Nanobody design against a DUF4376 domain-containing protein

The target is a DUF4376 domain-containing protein from Enterobacteriaceae, and the sequence used here may be just one domain of it.

Target sequence: IGLLLELDHRYEDERHGYIEFEGSHFQADESSRTILGQYIQADTAPEYWLDTLNTKHSPFTVDQCKALLGAIVARDQVLHSAMADNKRQIRELAEKRDYTGLKTLSESLGM

Starting nanobody (VHH, 113 residues): QVQLQESGGGLVQAGGSLRLSCAASGNIFSIRSMGWYRQAPGKEREFVAAIYRFGTTDYADSVKGRFTISRDNAKNTVYLQMNSLKPEDTAVYYCASINSGYWGQGTQVTVSS

Co-folded model of the target and the binder:
């Protein structure tokens, strides 16, 4: 049970971690995801977009908003799939009471 | 408000090690993700390492395998263990509370050849 919670925590950390885009690092937090989505939906470019160093990137086009949010979502999909696979393996090993297997898997995941 | 104070910088020979510390004080409940950045003379500030809310870490490619970020929640302190130092690592190192936008004053690291 503790391993499943740790996997949830890792997923949350990794999906909200900085993302490299066009040579800079950007926030991938919920606020940034929401605001990017708003500009994309309105088909309107922001005047600029800040990276994690507070450098203004201007111009920052609607296509760049789409590309950045797309990169964030693509990373989410990879991270979620990996987490789901690891949870499945943990549940299978736990059902079989394979405690050596659980320890081995936990160590391989750095947990 | 949050205060961040770096320490542990200095002069070290190439191949040597240093451990930087970043002590946080004030409203520490606003601190979730912490990072280290560095700026060499004449260069832009660059990302070095981050430790996120639940302990996941991230590193710049240039420091992977040599630097380790860690956190001691009891002391509200984040560390950067820097091993196998190179002259290219010479910079002012800054600690940051990235989710909250607070920055430390920086600590100089100088790696001599």

The site takes in a helical stretch of the target (E6, R10, E12, D13, E14, H16), the strand residue H25 and the loop residues G17, Y18, Q27, T52 and L53. Both chains are numbered sequentially, with no antibody numbering scheme. All structures and outcomes here are computed, and none has been tested by experiment.

Substitutions are always in the binder. Each mutant is built on and compared with the reference, meaning the best design so far. At the outset this is the starting nanobody, which has no reliable modelled pose on the target.

Mutant 1. F54N swaps an aromatic ring in CDR2 for a small polar amide; without a pose, F54 has no assignable partners. The predicted effect is negative. The mutant is not placed reliably either, so contacts cannot explain the decline.

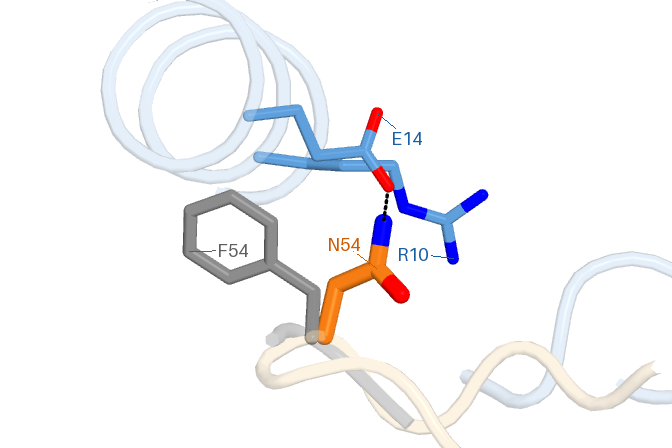
F54N near target R10 and E14, with the old side chain in gray, the new one in orange and target residues in blue. Throughout, dashed lines are the polar contacts of just the one model drawn; the text counts only contacts that most of the models share.

Mutant 2. G55E/T56D puts acids at adjacent CDR2 positions, neither of which has known contacts. The modelled interaction gets weaker, and the pose remains uncertain. Repulsion from the target's acidic E12 to E14 stretch is conceivable, as is the loss of glycine's flexibility.

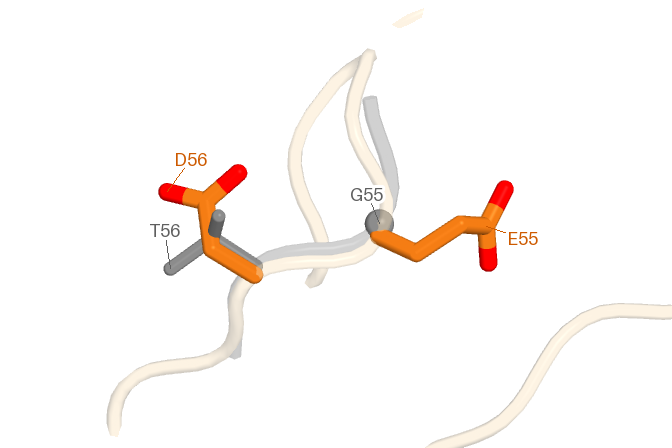
G55E/T56D, with no target residue close enough to be drawn.

Mutant 3. F54A cuts the CDR2 phenylalanine, whose partners are undefined, back to a methyl group. It underperforms in silico and yields no dependable pose. Together with F54N, this suggests that the large ring offers something smaller side chains lack.

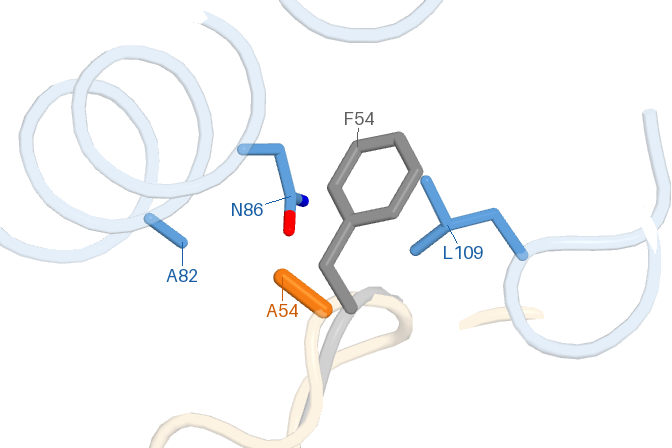
F54A with target A82, N86 and L109.

Mutant 4. T56G removes the side chain of a CDR2 threonine that has no established contacts. The modelled interface deteriorates. No clear binding mode emerges, so a more flexible loop is only a guess at the cause.

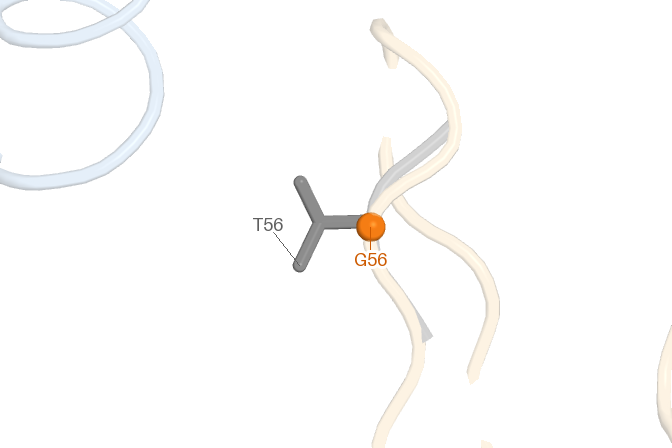
T56G, with no target residue near enough to appear.

Mutant 5. T56L/D58W replaces two polar CDR2 residues, both without assigned partners, with bulkier hydrophobic ones. The pair is predicted to destabilize the complex. The binder's placement stays unresolved, and the two effects cannot be separated.

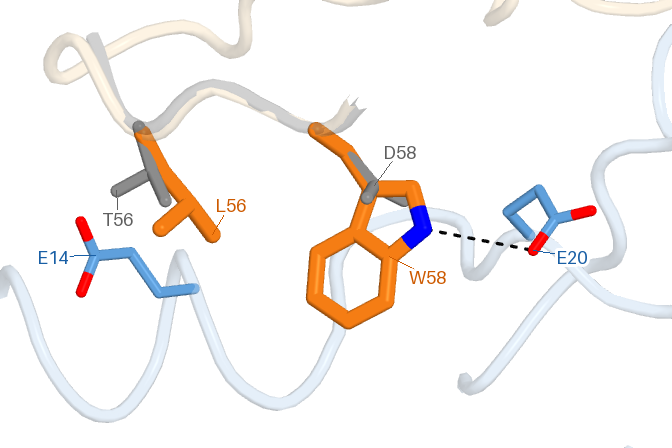
T56L/D58W with target E14 and E20.

Mutant 6. T56G/I98V combines the CDR2 glycine with a CDR3 side chain shorter by one carbon; neither original residue has a defined contact. The predicted effect is negative, again with no trustworthy pose. T56G already underperforms alone, so little can be concluded about valine.

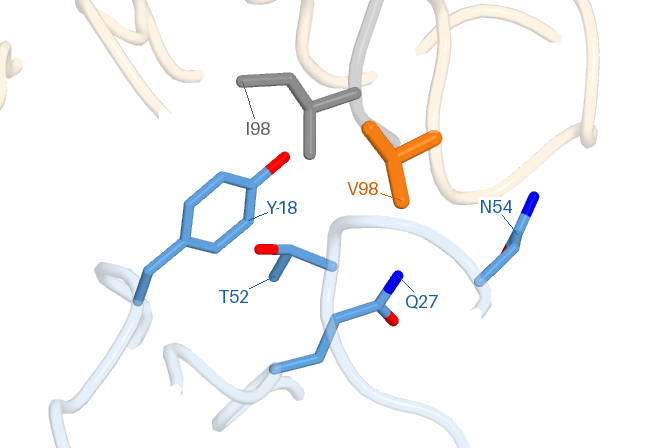
I98V with target Y18, Q27, T52 and N54.

Mutant 7. T56N keeps position 56 polar but trades the branched threonine, still without known partners, for an amide. The modelled interaction gets weaker. There is no settled pose from which to read a reason.

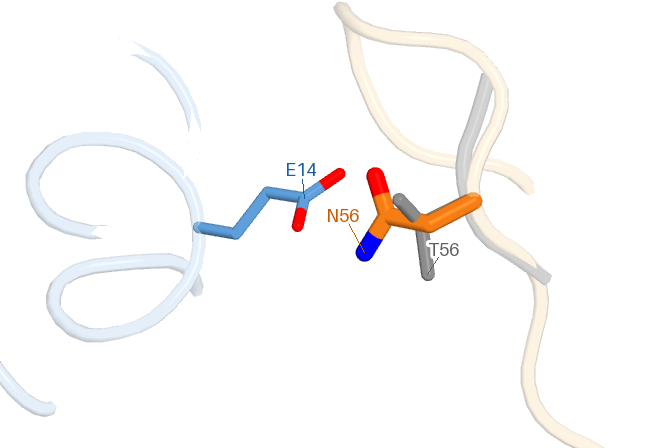
T56N beside target E14.

Mutant 8. Y52I/T56Y takes an aromatic ring from one CDR2 position and adds one at another, where no contacts can yet be assigned. This mutant underperforms in silico. Its placement is also uncertain, and either substitution could be responsible.

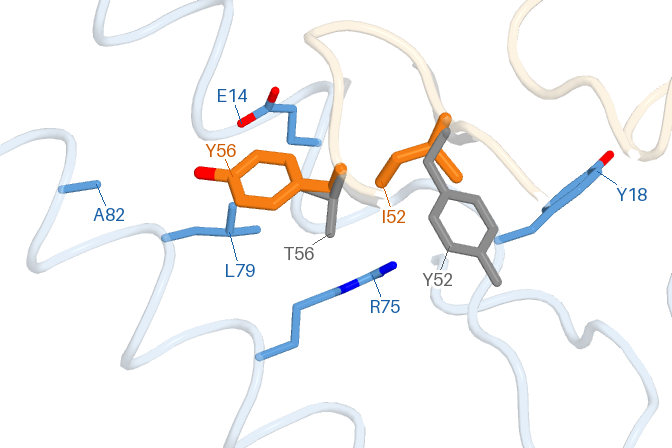
Y52I/T56Y with target E14, Y18, R75, L79 and A82.

Mutant 9. S100E introduces a negative charge in CDR3, at a serine with no defined partners. The modelled interface improves, and this mutant becomes the reference. The binder now has a definite pose, yet E100 makes no persistent contact with the target. The contacts therefore leave the gain unexplained, and an indirect effect on CDR3 conformation is one possibility.

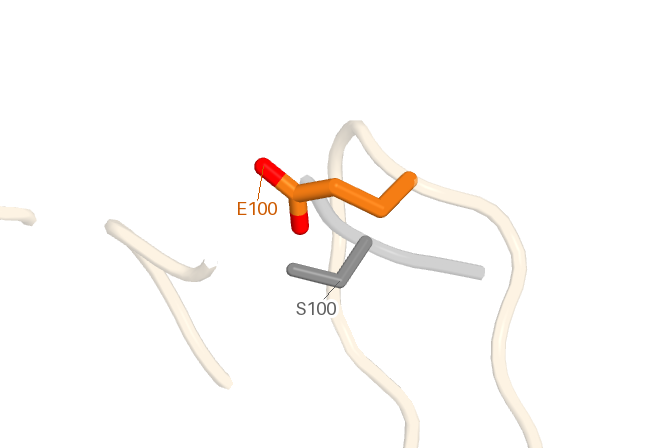
S100E, with no target residue within drawing range.

Mutant 10. G55L adds a bulky side chain to the CDR2 glycine, whose backbone hydrogen-bonds to target D13 in the reference. The predicted effect is negative, and the pose becomes unreliable. Glycine may allow a backbone shape or a close approach to the helix that leucine cannot, which would also fit the result for G55E/T56D.

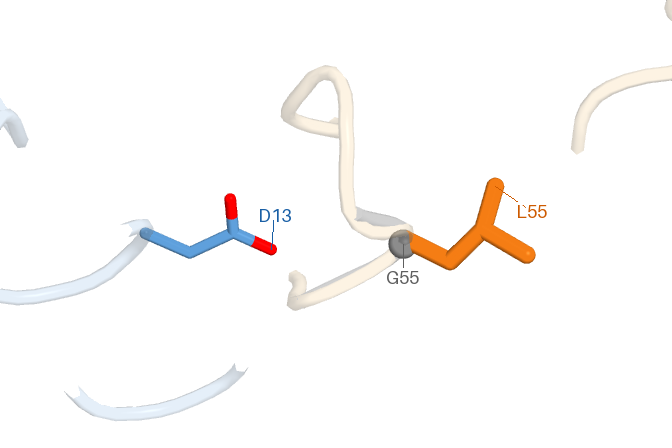
G55L next to target D13.

Mutant 11. S33L places a hydrophobic side chain in CDR1, where the serine has no lasting contact with the target. The modelled interaction gets much stronger, and the substitution joins S100E in the reference. L33 packs against target Y18, while binder R32 gains a salt bridge to target D13 and rests against D13 and H16. In exchange, binder Y37 loses its hydrogen bond to target Y18, and binder F54 gives up its contact with target E12 and its backbone hydrogen bond to D13. Leucine probably covers a part of the tyrosine ring that serine cannot reach, seating CDR1 where the salt bridge can form.

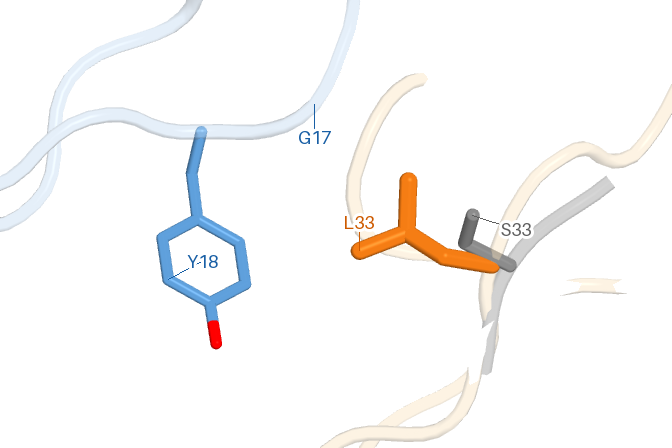
S33L with target G17 and Y18.

Mutant 12. T56L removes a CDR2 hydroxyl from a residue that both hydrogen-bonds to target E14 and lies against it. The modelled interface deteriorates sharply, and no reliable pose remains. Leucine cannot make that side-chain hydrogen bond, which may matter in this background, although without a pose the cause is uncertain.

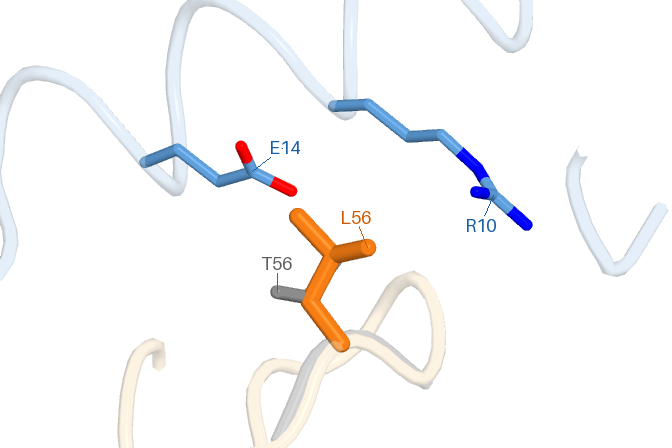
T56L with target R10 and E14.

Mutant 13. F54Y/I98N makes two hydrophobic residues more polar. In the reference, F54 lies along target E6, H9, R10 and D13, with a backbone hydrogen bond to R10; I98 packs against target Y18 and T52, with a backbone hydrogen bond to Q27. The pair is predicted to destabilize the complex severely. Y54 shifts to target H9, E12 and D13, and N98 only grazes target Y18, Q27 and D29. The backbones of binder residues 54 to 56 now hydrogen-bond to target D13, and binder Y37 regains its bond to target Y18. However, binder R32 loses its salt bridge and packing with target D13, and binder F47 leaves target H25. The new hydrogen bonds apparently do not repay the lost packing and charge pairing, though neither substitution can be blamed alone.

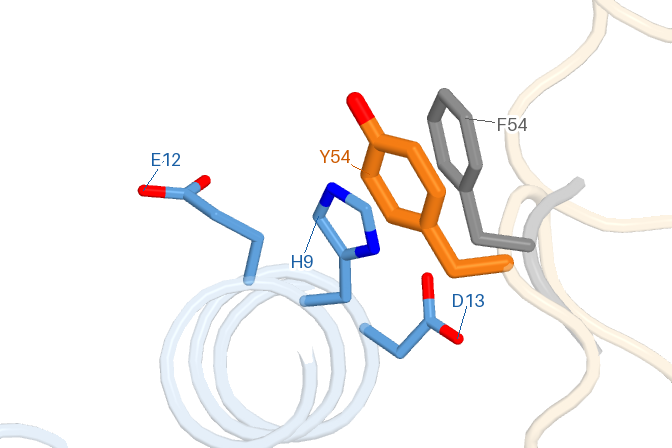
F54Y with target H9, E12 and D13.

Mutant 14. I28T/T56L changes a CDR1 isoleucine with no stable target contact, along with the threonine that touches and hydrogen-bonds to target E14. This mutant outperforms the reference in silico, and both substitutions are carried forward. L56 lies against target E14 without the hydrogen bond. Binder F54 also picks up E14, while losing target E6, H9 and the backbone bond to R10. Since T56L alone does far worse, I28T makes the difference in this pairing, but T28 has no steady partner and the contacts do not show how. The threonine hydrogen bond is evidently dispensable in some backgrounds.

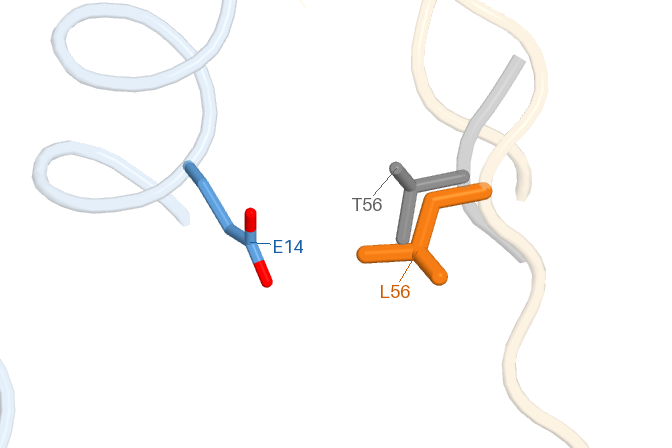
T56L beside target E14.

Mutant 15. F54L keeps position 54 hydrophobic but removes the ring that rests on target R10, D13 and E14. The predicted effect is strongly negative, and the binder no longer has a dependable pose. A broad, flat ring probably covers the carbon portions of these charged side chains better than leucine does, in line with the results for asparagine and alanine.

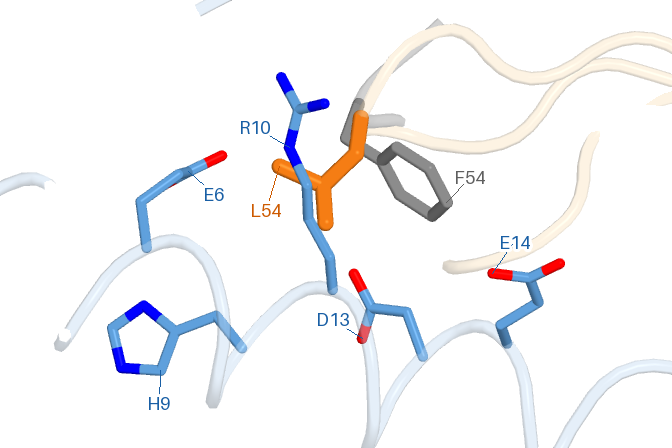
F54L with target E6, H9, R10, D13 and E14.

Mutant 16. L33I/R53Y alters the leucine that packs against target Y18 and the CDR2 arginine that contacts target D13 and forms a salt bridge with it. The modelled interaction gets far weaker. The binder adopts a different pose, with I33 against target E14 and Y53 against target R10 and L109. Y53 also hydrogen-bonds through its backbone to E14, and bonds to the backbone of L109. Loss of the positive charge, or a poorer fit of the beta-branched isoleucine on Y18, could each have unseated the earlier arrangement.

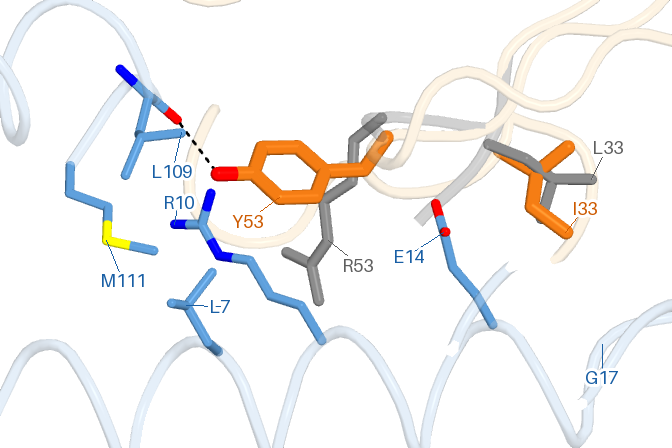
L33I/R53Y with target L7, R10, E14, G17, L109 and M111.

Mutant 17. Y52L/N99Y replaces a CDR2 tyrosine lying over target D13, E14 and G17, and a CDR3 asparagine that hydrogen-bonds to target Q27 and the backbone of H16. It underperforms in silico by a wide margin and has no reliable pose. Leucine may cover the end of the helix less well, and tyrosine may be too large to reproduce the amide's bonds, but the two are not tested separately.

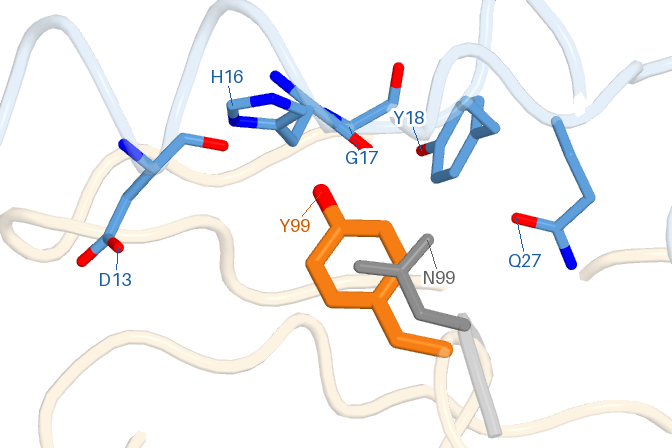
N99Y with target D13, H16, G17, Y18 and Q27.

The best design overall is mutant 14, which carries I28T/S33L/T56L/S100E. It far outperforms the starting nanobody in silico, and its interface is predicted with confidence.

Final sequence: QVQLQESGGGLVQAGGSLRLSCAASGNTFSIRLMGWYRQAPGKEREFVAAIYRFGLTDYADSVKGRFTISRDNAKNTVYLQMNSLKPEDTAVYYCASINEGYWGQGTQVTVSS

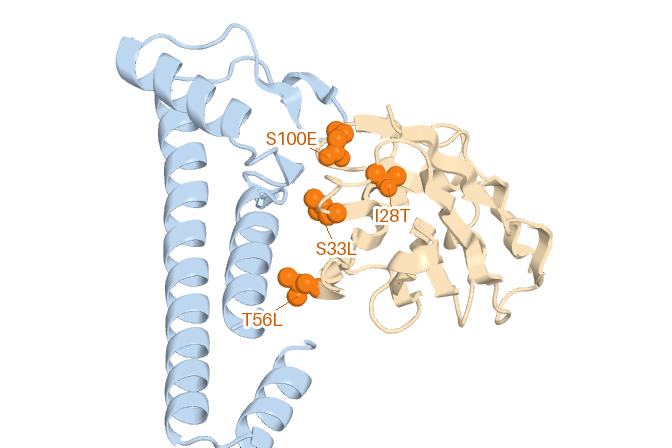
The final complex, with the target in pale blue, the binder in pale orange and the side chains that differ from the start as orange spheres.

The predictions favor a binder that surrounds target Y18 with hydrophobic side chains, here L33, F47, A50 and I98, while binder D58 hydrogen-bonds to it. Leucine at 33 brings the clearest gain from a single substitution. On the helix, the favored design pairs target D13 with positive charges from R32 and R53, covers the neighboring surface with the aromatic rings of Y52 and F54, and keeps glycine at 55. In CDR3, the I98 backbone and the small amide of N99 hydrogen-bond to target Q27, with N99 also reaching the backbone of target H16. Framework residues complete the modelled interface: F47 meets target H25, and Y37, R45 and W103 pack against target L53, though none of these is varied.

The predictions also favor E100, and leucine at 56 only when accompanied by T28, for reasons the contacts do not reveal. They argue against smaller, non-aromatic side chains at 54 and against bulk at 55. On the weaker evidence of paired substitutions, they also discourage acids at 55 and 56, removing the ring at 52 or the charge at 53, a polar residue at 98 and a large one at 99.